# A helical minibinder on a four-helix bundle

The surface covered by the binder was a largely helical face of a four-helix bundle protein from Bacteroidota, where aromatic and aliphatic side chains lay among small polar and charged ones. The binder, 89 residues long, laid three helices and a loop against it.

Target sequence: MNIAEGSTGNCQAEFRKFVGYSLRSLAEVVTCLHKAKLRGYIDEETFQSSYKQAFDLMNSIAAFRNTLNPPSK

Starting binder: DSEEKEEKKELKKELKRKLKDFDLDALKSLLQRYLEEYLKKNNDDDDDDGDDDDDIKKLLKKLQKIIKKAKKFRSKLKKILKKIEDDDD

Computed backbone of the complex, before any changes:
């Protein structure tokens, strides 16, 4: 549990790091759900419903990242 | 029989792991910390420039929206996992 001593820049970096992890994690979940559909463990309706929620979440995270603006560094 | 059973077991295990990786407590802590820093700046300096204030409020609103959607998606994943185990009745 390292608490960042920086200031505002540190806080933005932590948010950007979280955003990156979240997008990657969501993509992996969608892959798992697609595998489950292909093997018949979930039906098409269940996959499409969960895919839509994942896509909506990914879009919200991407919009958040765009609002952060990439640092000039 | 054993190959299909193993693959389903691994898929459930992977989904459970992803549910754990959705760390809502960490996200809430980051949001609280950002709010505290925002409030400190307003107390010390502010009243003059509203523009920076609006930008931070927009960020917080988007983050709250993300938390809400992440919570909803986690709940959906839990239902899917249960369905895979209990399916067919």
């Amino acid at each position: 549990m390292n608490i960042a001593e920086g200031s505002t820049g540190n806080c933005q970096a932590e948010f950007r790091k979280f955003v990156g992890y979240s997008l990657r994690s969501l993509a992996e979940v969608v892959t798992c759900l697609h595998k489950a559909k292909l093997r018949g463990y979930i039906d098409e309706e269940t996959f499409q419903s969960s895919y839509k929620q994942a896509f909506d979440l990914m879009n919200s995270i991407a919009a958040f990242r765009n609002t952060l603006n990439p640092p000039s560094k | 029989d054993s190959e299909e059973k193993e693959e389903k077991k691994e898929l459930k295990k992977e989904l459970k792991r992803k549910l754990k990786d959705f760390d809502l407590d960490a996200l809430k802590s980051l949001l609280q910390r950002y709010l505290e820093e925002y409030l400190k700046k307003n107390n010390d300096d502010d009243d003059d420039d509203g523009d920076d204030d609006d930008d931070i409020k927009k960020l917080l609103k988007k983050l709250q929206k993300i938390i809400k959607k992440a919570k909803k998606f986690r709940s959906k994943l839990k239902k899917i996992l249960k369905k895979i185990e209990d399916d067919d009745d």

All structures and outcomes here were predictions, with no measured affinities behind them. Each mutant was made from, and compared with, the best design so far, called the working design. Binder residues are given by position, while names such as F64 always denote target residues.

## Mutant 1

The mutations were L to K at position 11, F to M at position 22, L to P at position 59 and K to R at position 76. The original residues touched, respectively, K35, A36 and Y41; S25 and L26; F64, T67 and L68; and S49, S50 and Q53.

Predicted binding weakened sharply, and the mutant was discarded. No reliable pose emerged. Proline within a helix and a charge at a nonpolar contact were both plausible causes.

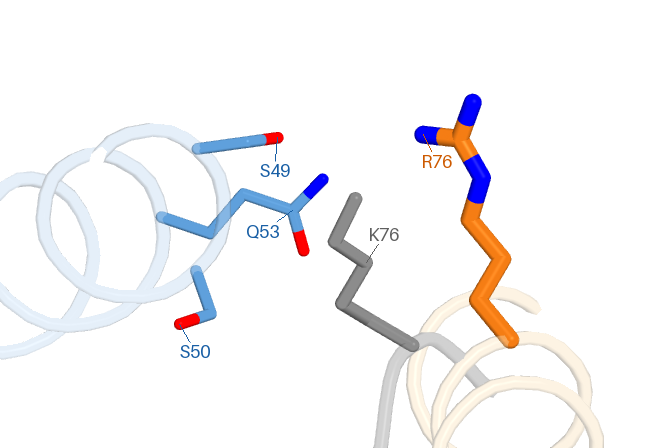
K to R at position 76, laid onto the earlier design's pose near S49, S50 and Q53, with the old side chain gray, the new one orange and target residues blue. The close-ups each come from a single predicted structure, whose polar contacts are dashed; the description keeps to bonds found in a majority of the models.

## Mutant 2

This mutant combined L to R at position 30, I to L at position 66 and F to I at position 73. The leucine had touched F15 and F18, and the isoleucine S60, I61 and F64. The phenylalanine had spanned L26, V29, S50, Q53, A54 and L57.

The prediction looked like a step backward, and the complex could not be modelled with confidence. Losing the broad ring, or placing arginine against aromatics, may have been responsible.

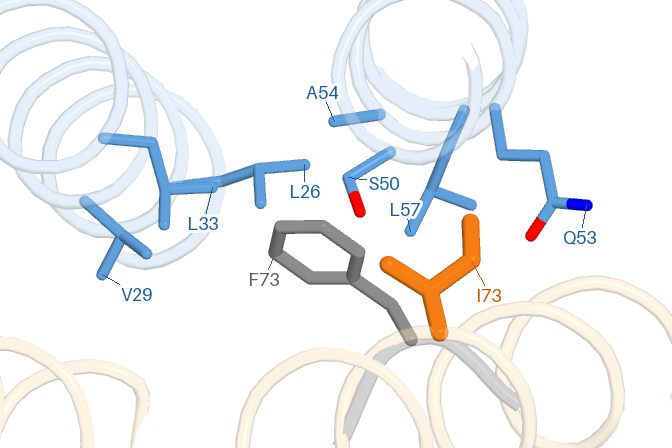
F to I at position 73, with target L26, V29, A54 and L57.

## Mutant 3

The single mutation was L to Q at position 59, where leucine in the third helix had rested on F64, T67 and L68.

Modelled with the target, this seemed a stronger binder, and it became the working design. Glutamine kept contact with F64. This model offered no clear reason, but later ones showed hydrogen bonds to T67, suggesting a site suited to a polar tip.

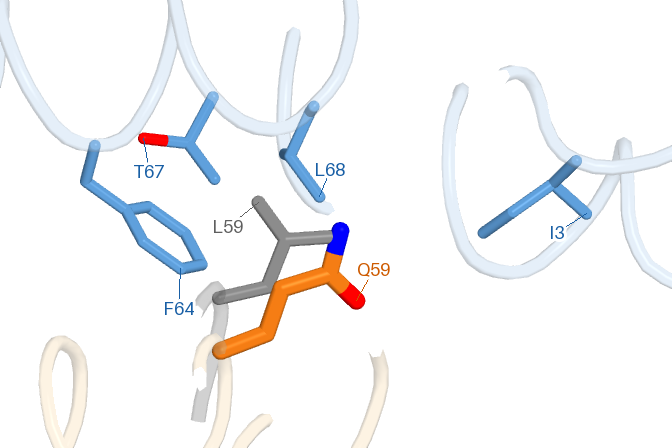
L to Q at position 59, with target F64, T67 and L68.

## Mutant 4

Next came E to S at position 4, F to Y at position 22 and F to H at position 73. The glutamate had grazed Y41, position 22 had touched S22, L26 and L57, and position 73 had covered its broad patch.

The mutant was dropped, being predicted to bind worse. Serine made a backbone hydrogen bond to Y41, and tyrosine retained L26 and L57. Histidine hydrogen-bonded to S50 but lost L26, V29 and L57, probably a poor exchange for nonpolar burial.

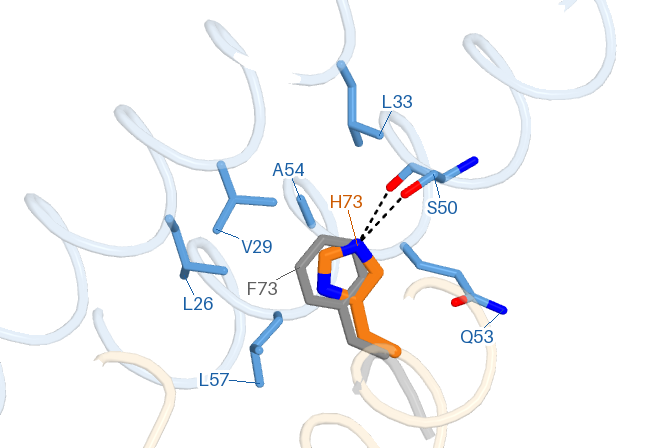
F to H at position 73, with target L26, V29, S50 and L57.

## Mutant 5

The mutations were L to F at position 11, D to N at position 23 and D to K at position 55. Leucine had met K35, A36 and Y41, position 23 had skimmed F18, and position 55 had no lasting partner.

Together they improved the predicted grip and were carried forward. Phenylalanine lay against C32, A36 and Y41, while asparagine stood clear and lysine brushed T67. The larger ring may have filled its site better, although removing acidic charges could also have helped.

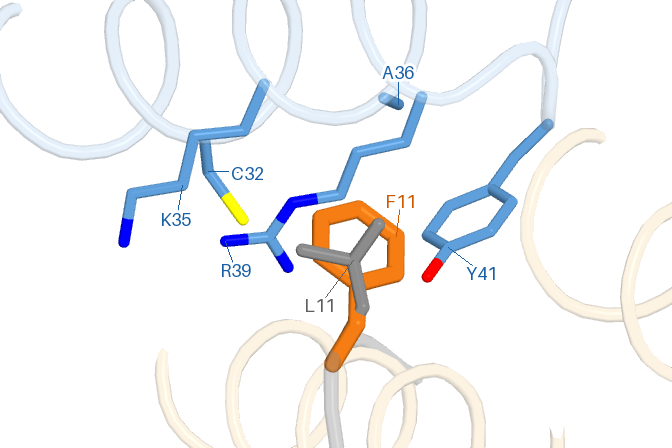
L to F at position 11, with target C32, A36 and Y41.

## Mutant 6

This mutant carried K to M at position 8, F to Q at position 73 and K to H at position 76. The first lysine had leaned on Y41, the phenylalanine had reached from L26 to L57, and the second lysine had hydrogen-bonded to S49.

Computed binding fell far below the working design's. Methionine kept Y41, and histidine bonded to S50 instead. Glutamine bonded to the A54 backbone but abandoned L26 and V29, again suggesting that hydrogen bonds could not replace the ring.

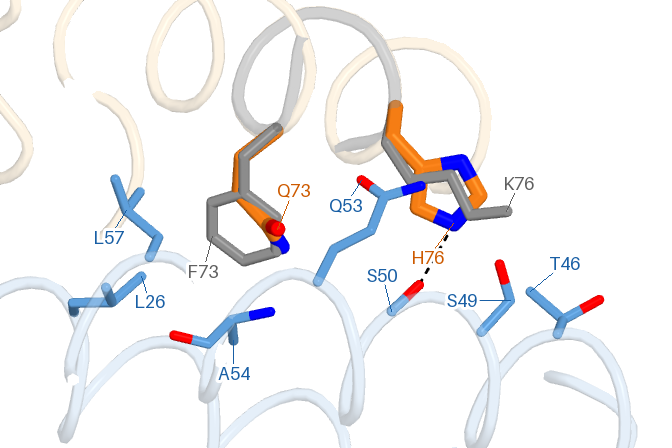
F to Q at position 73 and K to H at position 76, with target S49, S50, A54 and L57.

## Mutant 7

The mutations were E to S at position 14, L to I at position 30 and I to E at position 80. The glutamate had touched C32 and formed a salt bridge with K35, the leucine had met F15, and the isoleucine T46.

The prediction looked like a wash, so the working design stayed. Serine lost the bridge, position 30 reached both F15 and F18, and position 80 retained T46. Gains and losses may have cancelled.

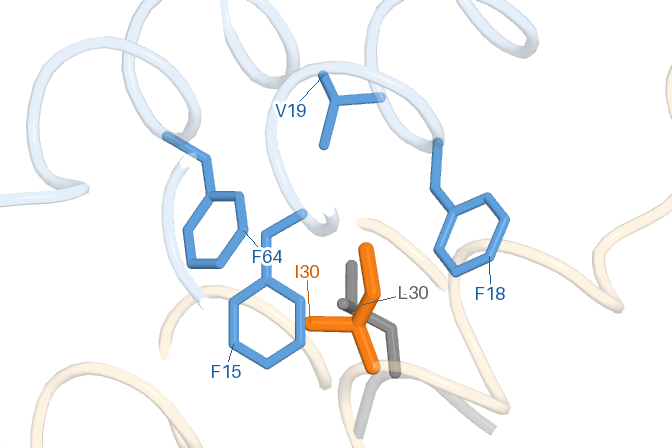
L to I at position 30, with target F15 and F18.

## Mutant 8

Here E to T at position 37 accompanied F to D at position 73 and K to A at position 83. The glutamate had only grazed C11, and the lysine D43 and T46, whereas the phenylalanine was extensively engaged.

In the model this seemed a much weaker binder, and it was set aside. No dependable pose was found. The likeliest cause was a short, charged aspartate facing L26, V29 and L57.

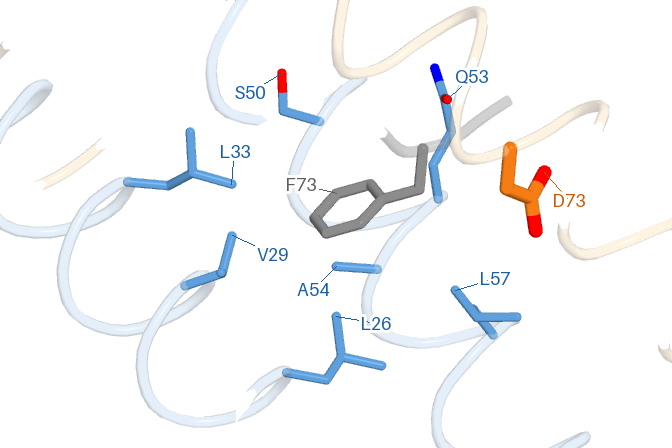
F to D at position 73, with target L26, V29 and L57.

## Mutant 9

The mutations were F to Y at position 11, Q to V at position 59 and K to Y at position 72. Phenylalanine had touched C32, A36 and Y41. Glutamine had met F64 and hydrogen-bonded to T67, and lysine had skimmed Q53.

This mutant was also dropped, with poorer predicted binding. Position 11 added a hydrogen bond to the C32 backbone, and position 72 settled on Q53. Valine kept only F64, so losing the T67 bonds may have outweighed those additions.

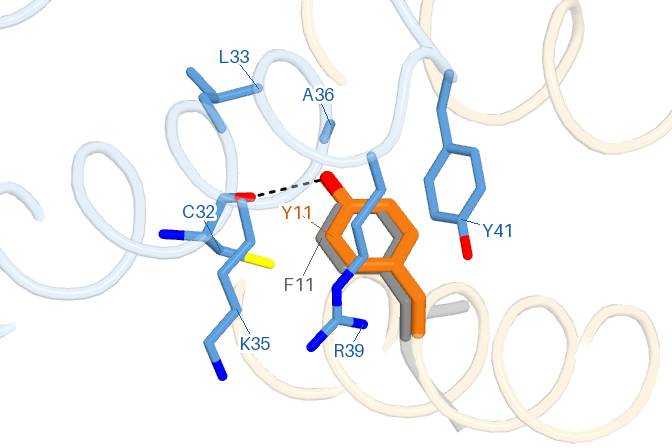
F to Y at position 11, with target C32, A36 and Y41.

## Mutant 10

This mutant joined K to H at position 8, E to D at position 14 and I to V at position 66. The old residues had engaged, respectively, Y41; C32 and K35; and S60, I61 and F64.

The changes loosened the predicted grip and were not kept. Histidine hydrogen-bonded to Y41, but aspartate lost the K35 bridge and valine no longer reached F64. Either shortened side chain could have contributed.

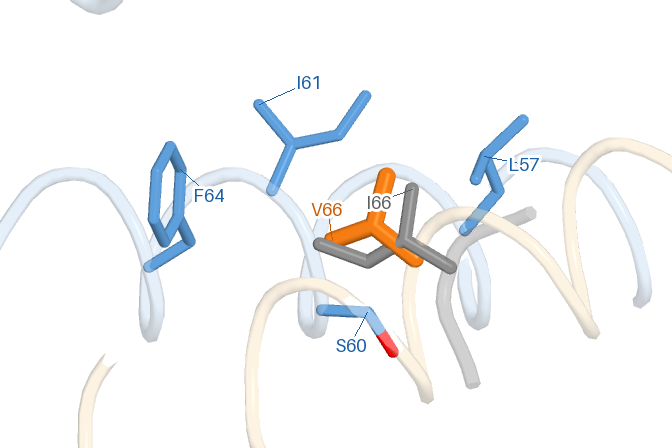
I to V at position 66, with target S60, I61 and F64.

## Mutant 11

The mutations were A to D at position 26, Y to L at position 34 and K to V at position 62. Alanine had brushed F18, tyrosine had touched F15 and F64, and lysine T67.

Predicted binding improved, making this the working design. Aspartate had no stable partner, while leucine and valine both lay against F64. Surrounding that ring with aliphatic side chains plausibly helped, though no mutation was tested alone.

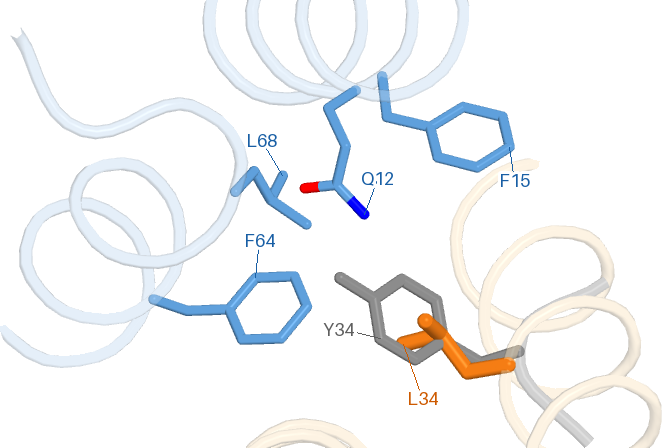
Y to L at position 34, with target F15 and F64.

## Mutant 12

The only mutation was E to M at position 37, where glutamate in the second helix had no persistent target contact.

This looked like a draw in the prediction and was not adopted. Methionine reached F15, but the contact was perhaps too peripheral to matter.

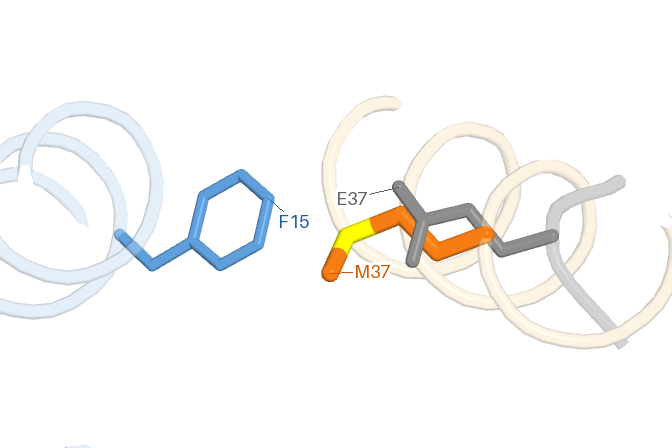
E to M at position 37, with target F15.

## Mutant 13

The mutations were F to G at position 11, K to E at position 18 and F to L at position 73. Position 11 had covered C32, K35, A36 and Y41, the lysine had touched C32 and paired with E28, and position 73 had filled its usual patch.

The modelled mutant seemed a far weaker binder and was rejected. Its pose shifted. Glycine made only glancing contact, the E28 bridge vanished, and leucine retained just Q53 and A54. Removing both rings probably undermined the interface.

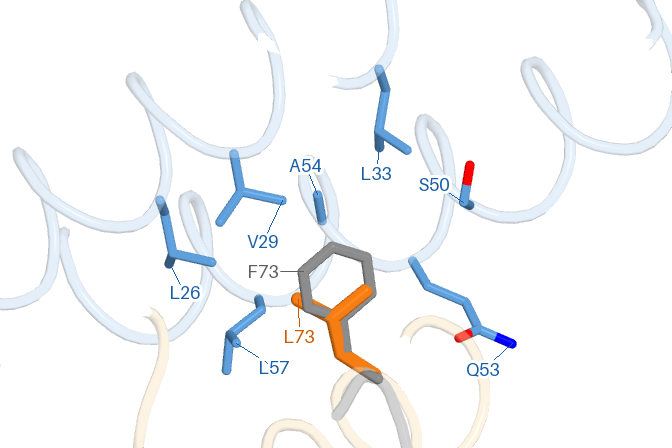
F to L at position 73, with target L26, V29, Q53 and A54.

## Mutant 14

This mutant combined E to D at position 14, I to D at position 66, K to R at position 69 and K to Q at position 72. Glutamate had bridged to K35, and isoleucine had touched S60, I61 and F64. Position 69 had bonded to D56 and S60, and position 72 had grazed Q53.

It was dropped for weaker predicted binding. Both salt bridges disappeared, and glutamine stood clear. Aspartate at position 66 hydrogen-bonded to S60 but lost F64, probably another unfavorable trade of nonpolar contact.

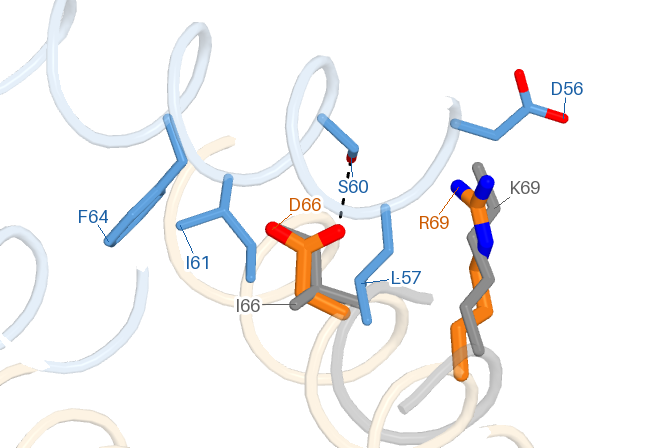
I to D at position 66 and K to R at position 69, with target D56, S60, I61 and F64.

## Mutant 15

The mutations were D to S at position 21, L to V at position 63 and D to N at position 87. Position 21 had skimmed S25, leucine had met F64, and position 87 had no regular partner.

These slackened the computed grip and were left behind. The new residues had the same partners as the old, so the contacts did not explain the loss.

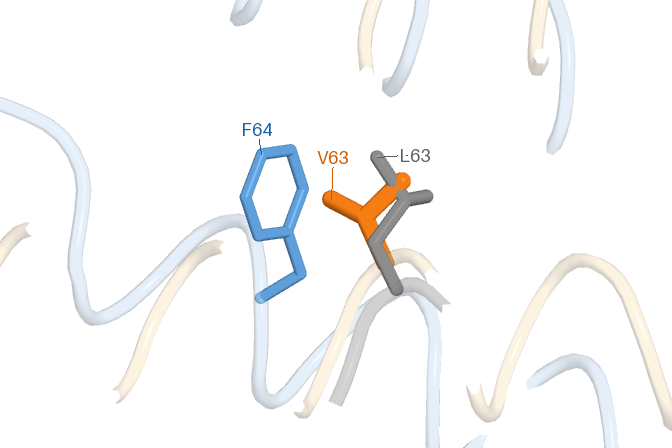
L to V at position 63, with target F64.

## Mutant 16

The mutations were K to L at position 8, L to I at position 30, A to G at position 70 and I to L at position 84. The old residues had touched, respectively, Y41; F15 and F64; L57; and Y41 and I42.

Predicted binding improved, and all were carried forward. Both new leucines lay on Y41, isoleucine kept F15, and glycine scarcely met L57. Position 59 regained contact with T67. More nonpolar surroundings for Y41 may have helped, but the contacts gave no clear explanation.

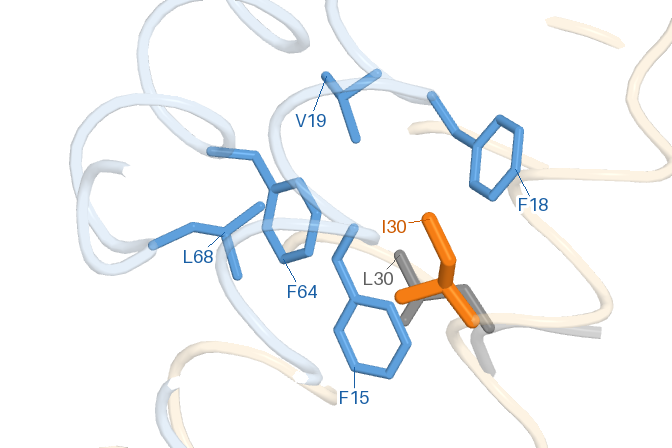
L to I at position 30, with target F15 and F64.

## Mutant 17

The mutation was E to V at position 14, where glutamate in the first helix had touched C32 and paired with K35.

The prediction looked like a step backward, and glutamate stayed. Valine kept C32 but lost the salt bridge, while position 18 lost C32 and position 73 lost L33. Since serine had been tolerated in mutant 7, albeit with other mutations, these indirect losses or valine's poor fit to a helix may have mattered alongside charge.

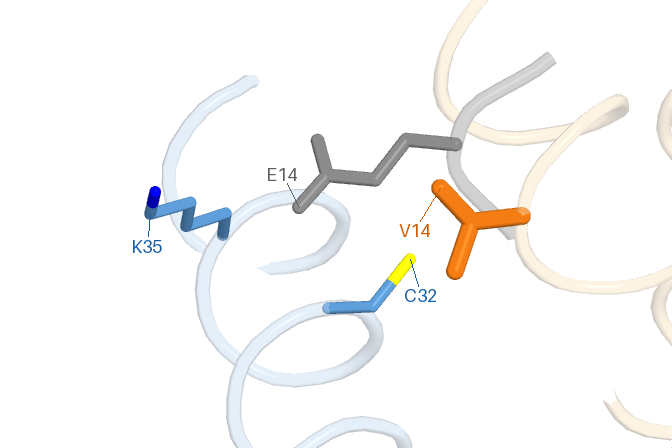
E to V at position 14, with target C32 and K35.

## What the target wanted

The best design was mutant 16, which also carried the mutations of mutants 3, 5 and 11. It had a confidently modelled interface and was predicted to bind far better than the starting binder.

Final binder: DSEEKEELKEFKKELKRKLKDFNLDDLKSILQRLLEEYLKKNNDDDDDDGDDDDKIKKQLKVLQKIIKKGKKFRSKLKKILKKLEDDDD

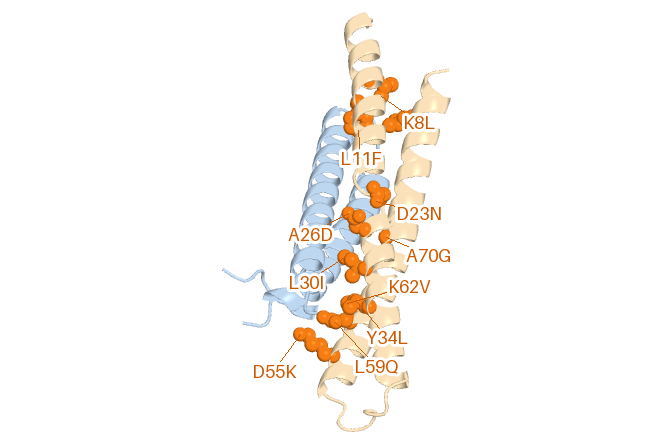
The final complex, with the target pale blue, the binder pale orange and side chains that differed from the start as orange spheres.

The predictions favored phenylalanine at position 73, over L26, V29, A54 and L57, and at position 11, between C32, A36 and Y41. Every mutant replacing either ring fared worse, though always with accompanying mutations. The favored design also set aliphatic side chains against the target's aromatics: leucines at positions 8 and 84 on Y41, isoleucine at 30 on F15, and leucine at 34, valine at 62, leucine at 63 and isoleucine at 66 around F64.

Among polar residues, single mutations supported glutamine over leucine at position 59, beside T67, and glutamate over valine at position 14, beside K35. The final model also retained glutamate at position 7 opposite R39, arginine at 33 opposite E14, and lysines at 18, 69 and 76 opposite E28, D56 and S49.

The predictions argued against shrinking the main nonpolar side chains, introducing charge at position 73, placing proline in the third helix, or giving up broad nonpolar contact for a new hydrogen bond.